The surface covered by the binder lay along the strands and adjoining loops of a cupin domain from Actinomycetes. It offered aromatic and aliphatic side chains, a few polar groups and an exposed stretch of backbone. The binder was a nanobody that met this surface mainly through its CDR3 loop.

Target sequence: MGRRISGGNSLEIWRLRLPPNTSVEGVPHAPGTNEHLLVAAGRLTAGPTNDPRELAAGDLLAFAGDAPHTYRTTKTAADVTVVIASPVQT

Starting nanobody sequence: QVQLVESGGGSAQPGGSLRLSCAVSGSKSDVLALGWFRQAPGKQRELVARIRTSDGSTNYADSVKGRFTISRDNGWNTVYLQSNSLKPEDSAVYYCNVYSRLPIGGSRIHYWGQGTQVTVSS

Structure prediction before any mutation:
Amino acid sequence: MGRRISGGNSLEIWRLRLPPNTSVEGVPHAPGTNEHLLVAAGRLTAGPTNDPRELAAGDLLAFAGDAPHTYRTTKTAADVTVVIASPVQT
Amino acid sequence: QVQLVESGGGSAQPGGSLRLSCAVSGSKSDVLALGWFRQAPGKQRELVARIRTSDGSTNYADSVKGRFTISRDNGWNTVYLQSNSLKPEDSAVYYCNVYSRLPIGGSRIHYWGQGTQVTVSS
């Protein structure tokens, strides 16, 4: 995990490898947080819990990270980079 | 990350018993709970039983209390579900589940097995 403050935002950058048959419960982050997923390999379903999208290698999804969100795999593993951009408070 | 393999499913008569096992491999340092869920055709997946790693406390669905018992070995390498006094309504695919901490933003992760069928004759 890397953390950096830039342009009034805190950035967290994660590399996740999700095995098959896995689901992640994304806890809502601070108000105004945006989350970006870049799929490096495999396939997954990700995004807001009420409107997740299917993604494959090379896809990028951005969504509001301050609401419930999810990542899920079924048959294949997925390798993703996650960028969480949160407003710096004060 | 963890890998799960269920076994012990099959057919039973009403009043019979089955013992489900789940082999859990991989790192367990972030595991918060282990358990069993089930899903019957046309129904949503439901919790059957779970055991928390912090204090060993257990939770059961009301429909299985007194009949099913969850247990584990000392190393958390195997989780069991002893399913007694089986009824036709217990027929479902049973999934082993591991619930873990994921450091990204305080998120939680569910690892699921592929499922093992339990069929209780009507």
């Amino acid at each position: 995990m890397g953390r950096r403050i830039s342009g009034g935002n805190s950035l967290e950058i994660w590399r996740l490898r999700l095995p098959p048959n896995t689901s992640v419960e994304g806890v809502p982050h601070a108000p105004g947080t945006n989350e970006h997923l870049l799929v490096a390999a495999g396939r997954l379903t990700a995004g807001p819990t009420n409107d997740p999208r299917e993604l494959a290698a090379g896809d990028l999804l951005a969504f509001a990270g301050d609401a419930p969100h999810t990542y899920r795999t079924t048959k294949t593993a997925a390798d993703v980079t996650v960028v969480i951009a949160s407003p710096v408070q004060t | 990350q963890v890998q799960l393999v269920e076994s012990g499913g099959g057919s039973a008569q009403p009043g019979g018993s089955l013992r489900l096992s789940c082999a859990v491999s991989g790192s367990k340092s972030d595991v918060l709970a282990l358990g069993w869920f089930r899903q019957a055709p046309g129904k949503q997946r439901e919790l059957v039983a779970r055991i928390r790693t912090s204090d060993g406390s257990t939770n059961y669905a009301d429909s299985v209390k007194g009949r099913f018992t969850i247990s584990r070995d000392n190393g958390w390498n195997t989780v069991y579900l002893q399913s007694n006094s089986l009824k036709p309504e217990d027929s479902a695919v049973y999934y082993c589940n591991v619930y873990s901490r994921l450091p990204i933003g305080g998120s939680r992760i569910h690892y699921w097995g592929q499922g093992t069928q339990v069929t209780v004759s009507s």

Residues are numbered sequentially along each chain, without an antibody numbering scheme. All structures and changes in binding were computed predictions, not measurements. Each design was made from, and compared with, the best one so far, called the reference.

## Design 1: I104E

Carrying I104E, the nanobody was predicted to be a far weaker binder than the reference. Its I104 had rested against target W14, L16, V82 and I84, and with glutamate there no reliable pose emerged. Burying a carboxylate among nonpolar side chains strips it of water without supplying a partner, which probably explained the loss.

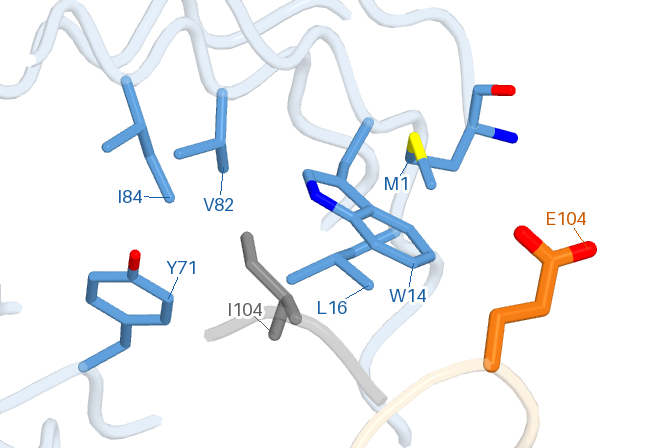
I104E laid onto the reference pose near target W14, L16, V82 and I84, with the old side chain gray, the new one orange and target residues blue. In every panel, a dashed line is a polar contact in that particular model; the text goes by what most predictions agree on, which may be fewer bonds.

## Design 2: P103E

P103E on the binder: predicted binding was sharply down against the reference. Proline had lain against target W14, whereas the mutant could not be placed with confidence. Glutamate may have been too polar for this spot, and it also lacked the ring that had restrained the loop backbone.

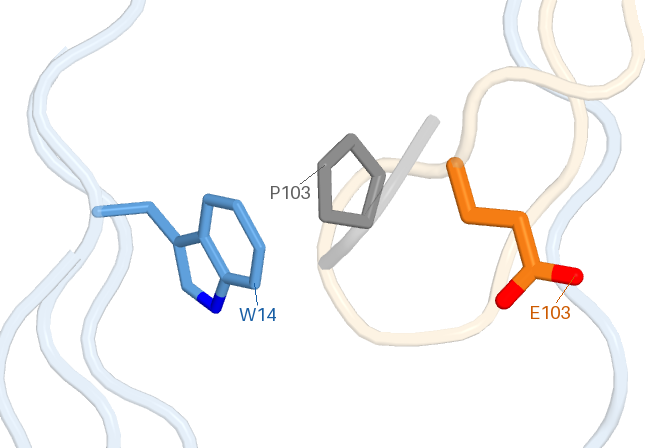
P103E beside target W14.

## Design 3: P103K/G106N/I109D

With P103K/G106N/I109D, the modelled complex appeared far less stable than the reference and had no dependable pose. Binder P103 had contacted target W14, G106 had grazed V27, and I109 had covered T22 and V24. Charging two nonpolar contact residues was a plausible cause, but the three mutations could not be separated.

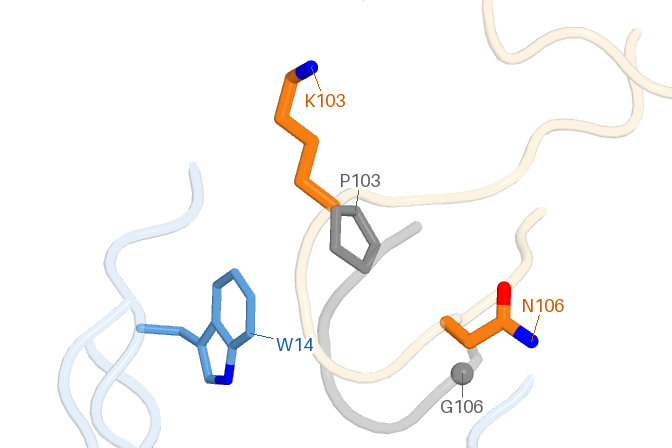
P103K and G106N laid onto the reference pose, with target W14.

## Design 4: I104F

Carrying I104F, the nanobody was expected to bind more strongly than the reference. Phenylalanine kept the contacts with target W14, L16, V82 and I84 and also reached Y71, suggesting that the larger ring filled spare hydrophobic space. Elsewhere, binder W112 gained target T22, while binder P103 eased away from W14. This design became the reference.

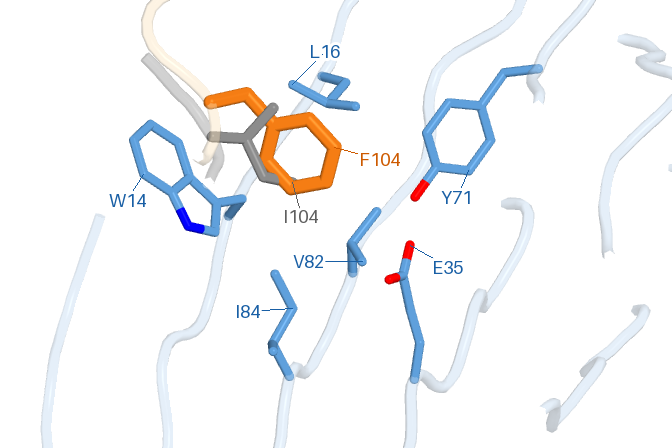
I104F among target W14, L16, Y71, V82 and I84.

## Design 5: Y99G/P103A/F104I

Y99G/P103A/F104I on the binder: computed binding fell far below the reference, and the pose became uncertain. The mutations removed the tyrosine that hydrogen-bonded to target E25, the proline near W14 and the ring that reached Y71. Isoleucine at 104 had supported a pose in the starting design, so the other two mutations, which could both loosen the loop, probably contributed.

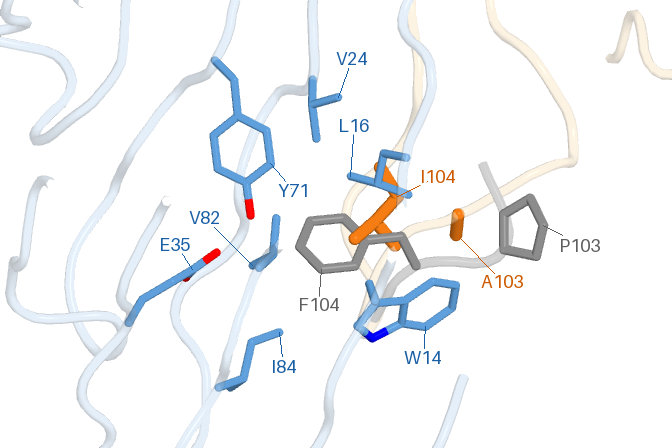
P103A and F104I near target W14, L16, Y71 and I84.

## Design 6: L102F

With L102F, the predicted complex appeared about as stable as the reference. Leucine had touched target V24, and phenylalanine touched both V24 and L18. The nonpolar surface evidently had room for a ring, but the added contact brought no clear benefit, and the mutation was not kept.

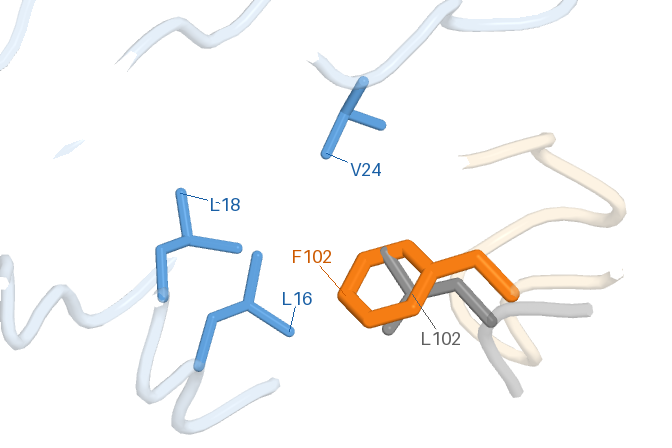
L102F beside target L16, L18 and V24.

## Design 7: R108K

Carrying R108K, the nanobody was predicted to be a weaker binder than the reference. Both arginine and lysine formed a backbone-to-backbone hydrogen bond with target E25, and binder H110 gained packing against that glutamate. These contacts did not explain the decline.

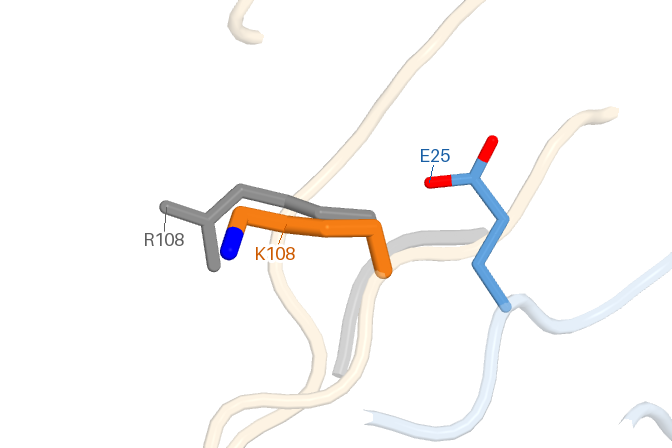
R108K next to target E25.

## Design 8: K28L

K28L on the binder: predicted binding was down against the reference. Neither side chain at this CDR1 position made lasting contact with the target. Binder F104 nevertheless lost target Y71 and V82, while binder H110 gained packing on E25. An indirect effect on CDR3 was possible, though its route was unclear.

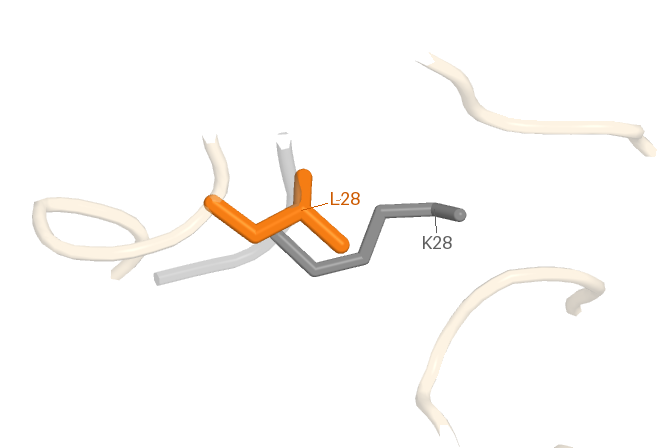
K28L, with no target residue close enough to be drawn.

## Design 9: S29F/L102F/G105P

With S29F/L102F/G105P, the modelled complex appeared more stable than the reference. Where binder L102 had touched only target V24, F102 now spanned L16, L18, V24 and Y71. Binder position 29 stayed off the interface, and P105 only brushed target V27, as glycine had brushed V27 and W14. Binder S107 gained a hydrogen bond to the V27 backbone, and binder H110 packed against E25.

L102F alone had made little difference, so the gain seemed to require at least one of its companions. Proline may have stiffened the loop and helped seat the ring, but neither G105P nor S29F was tested alone. All three were carried forward in the new reference.

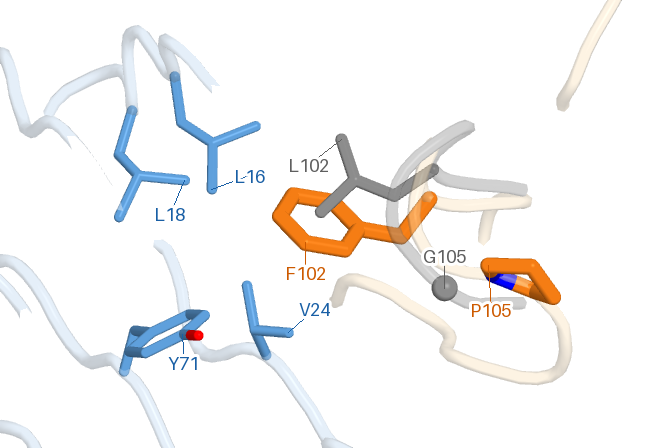
L102F and G105P near target L16, L18, V24 and Y71.

## Design 10: R108K

Carrying R108K in this background, the nanobody was expected to bind about as well as the reference. The main-chain hydrogen bond to target E25 persisted, as it could with either side chain, while binder Y111 lost target P19. The reference was unchanged.

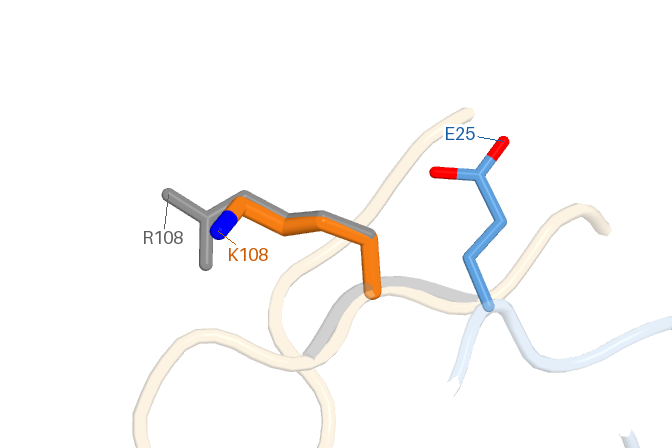
R108K and target E25.

## Design 11: L34K/Y99K/R108K

L34K/Y99K/R108K on the binder: computed binding was flat against the reference. Position 34, in CDR1, had no stable target contact before or after, and K108 kept the backbone bond to target E25. Binder K99 lost the tyrosine's hydrogen bond to E25 and formed no lasting salt bridge in its place. That bond thus seemed dispensable here, although the added positive charge might have compensated. None of the mutations was kept.

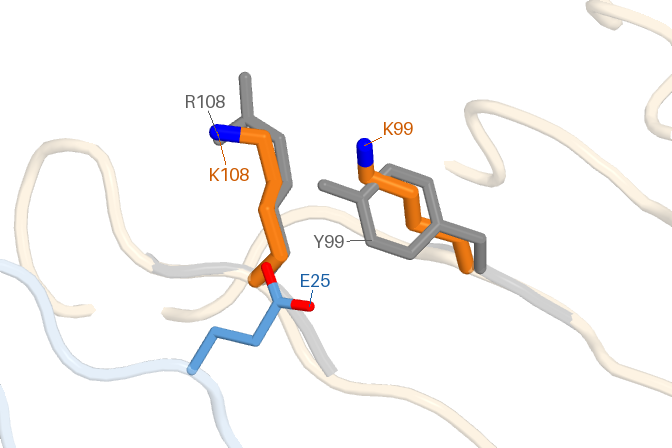
Y99K and R108K near target E25.

## Design 12: S107Y

With S107Y, the predicted complex appeared far less stable than the reference. Serine had hydrogen-bonded to the backbone of target V27. Tyrosine instead pressed against target V24, G26, H29, H69 and Y71, with hydrogen bonds to H29, E35 and H69. Meanwhile, binder F102 lost target Y71 and binder Y111 lost T22. The bulky ring may have disturbed the loop's existing fit and buried polar groups at a cost its new bonds could not repay.

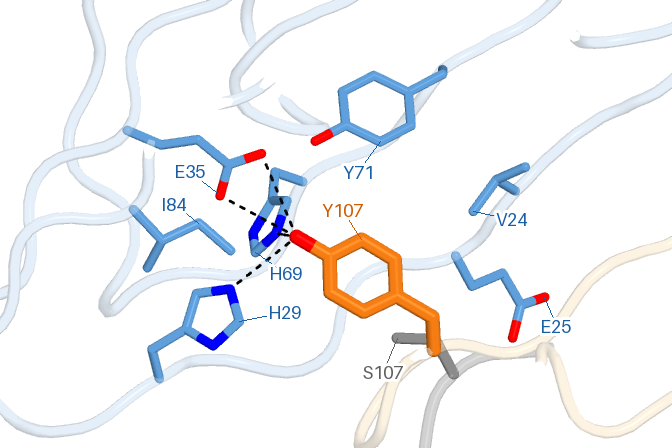
S107Y among target V24, H29, E35, H69 and Y71.

## Design 13: F104I

Carrying F104I, the nanobody was predicted to be a stronger binder than the reference. Isoleucine retained target W14, L16 and I84 but gave up Y71 and V82. Binder P105 settled against W14, while binder S107 lost its bond to V27 and Y111 lost P19.

This reversed the preference seen in design 4. With binder F102 now reaching target Y71, a second ring may have been redundant or crowded, so the best size at 104 apparently depended on its neighbours. This design became the reference.

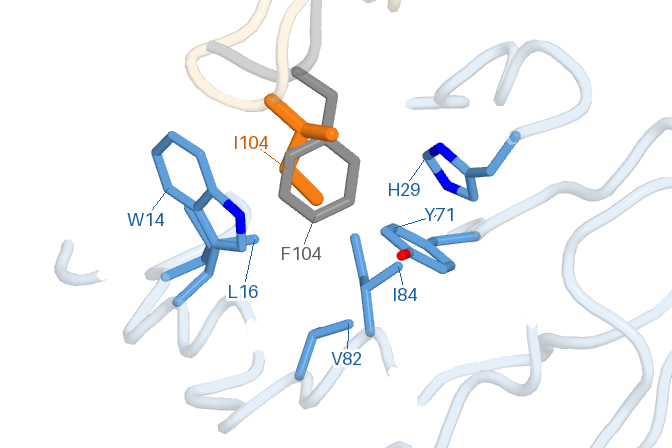
F104I among target W14, L16, Y71, V82 and I84.

## Design 14: Y99W/P103G/I104F

Y99W/P103G/I104F on the binder: predicted binding was down against the reference. Tryptophan preserved the hydrogen bond to target E25, but glycine only skimmed W14 and L16, where proline had packed. Binder F104 regained target Y71 and V82 as F102 lost Y71, and binder Y111 recovered P19. Competition between the phenylalanines and a looser loop were both plausible, but no single mutation could be blamed.

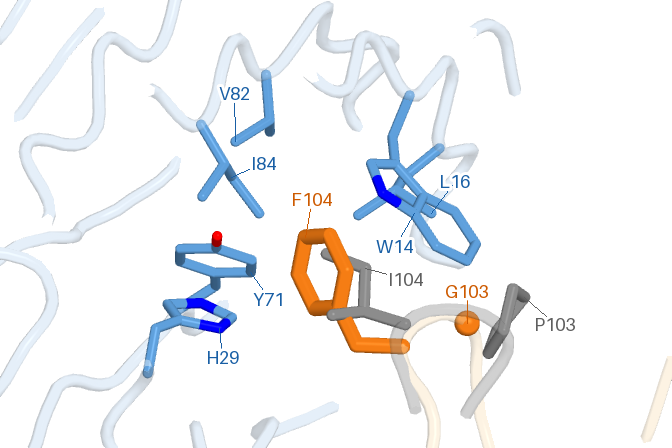
P103G and I104F near target W14, L16, Y71 and I84.

## Design 15: R108K

With R108K, the modelled complex appeared as stable as the reference. Lysine again maintained the backbone pairing with target E25. Having shown no advantage in any background, it was not adopted.

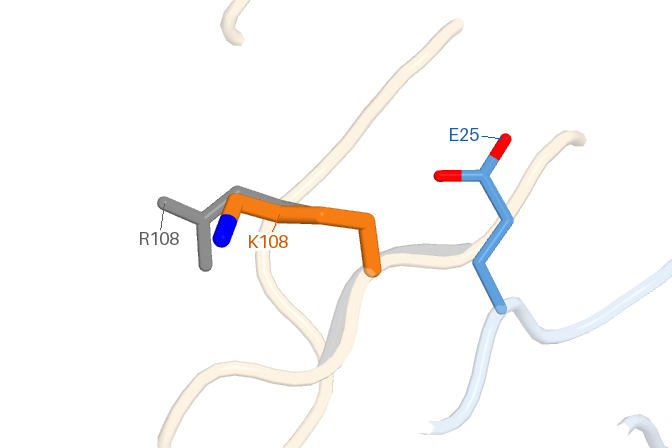
R108K alongside target E25.

## Design 16: Y111R

Carrying Y111R, the nanobody was expected to bind more weakly than the reference. Tyrosine had rested on target T22, and arginine touched both T22 and P19, so lost contacts were not the explanation. A flexible, charged side chain may have suited this uncharged patch less well than a flat ring.

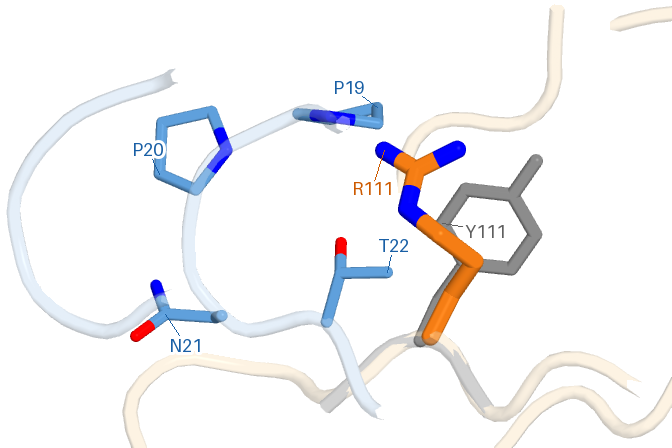
Y111R beside target P19, P20, N21 and T22.

## Design 17: P103V

P103V on the binder: computed binding was level with the reference. Valine kept proline's contact with target W14 but not with L16. Binder I104 also lost L16, while S107 regained its bond to the target V27 backbone. A compact nonpolar side chain therefore seemed sufficient here, even without proline's ring. The reference kept P103.

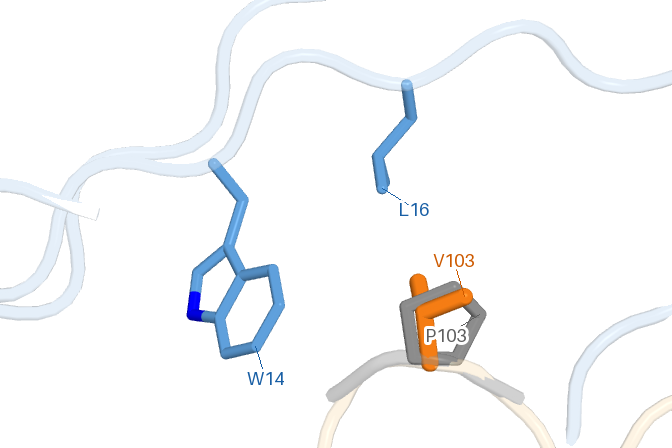
P103V beside target W14 and L16.

## Design 18: P105M

With P105M, the predicted complex appeared less stable than the reference. Proline had packed against target W14, whereas methionine only grazed V27 and H29. Binder Y111 regained target P19, but the loss of the W14 contact and of proline's backbone restraint probably mattered more.

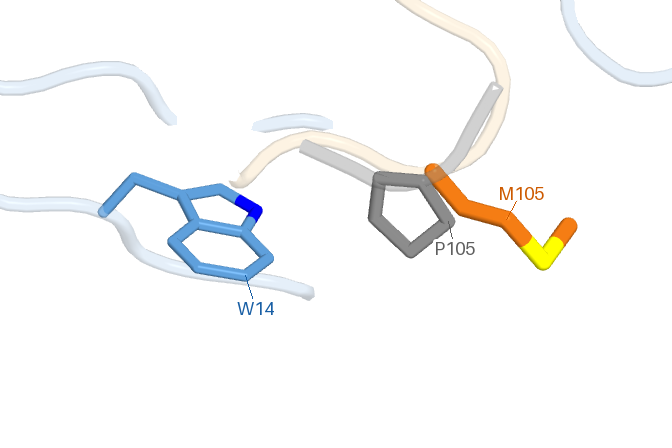
P105M near target W14.

## The final design

Design 13 was the best overall and was predicted to bind far more strongly than the starting nanobody, with a confidently modelled interface. It carried S29F/L102F/G105P, with position 104 back at its original isoleucine.

Final nanobody sequence: QVQLVESGGGSAQPGGSLRLSCAVSGSKFDVLALGWFRQAPGKQRELVARIRTSDGSTNYADSVKGRFTISRDNGWNTVYLQSNSLKPEDSAVYYCNVYSRFPIPGSRIHYWGQGTQVTVSS

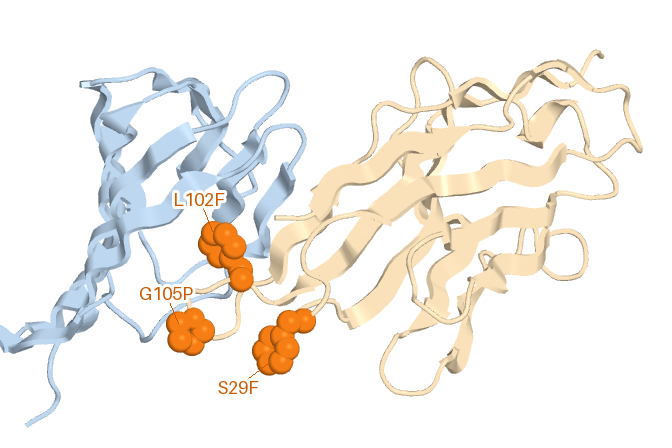
The whole final complex, with the target pale blue, the binder pale orange and side chains that differ from the start as orange spheres.

## What this target asked of a binder

The predictions favored a nonpolar CDR3 segment at binder positions 102 to 105. F102 covered target L16, L18, V24 and Y71, while P103, I104 and P105 gathered around W14, with I104 also reaching L16 and I84. Proline or valine served at 103, and proline was preferred to methionine at 105. Position 104 favored phenylalanine in the early background but isoleucine once F102 and P105 were present.

Alongside this patch, the modelled binder paired its backbone with the target's, R108 with E25, H110 with S23 and W112 with N21. The side chains of binder H110 and Y99 hydrogen-bonded to target E25, though the Y99 bond seemed replaceable. Binder I109, Y111 and W112 packed around target T22, with tyrosine preferred to arginine at 111. H110 and W112 were never varied, so their importance was inferred from contacts alone.

The predictions argued most strongly against glutamate at 103 or 104 and against a bulky tyrosine in place of the small serine at 107. Overall, they favored a snug hydrophobic fit beside an intact backbone pairing, and extra contacts alone did not make a better design.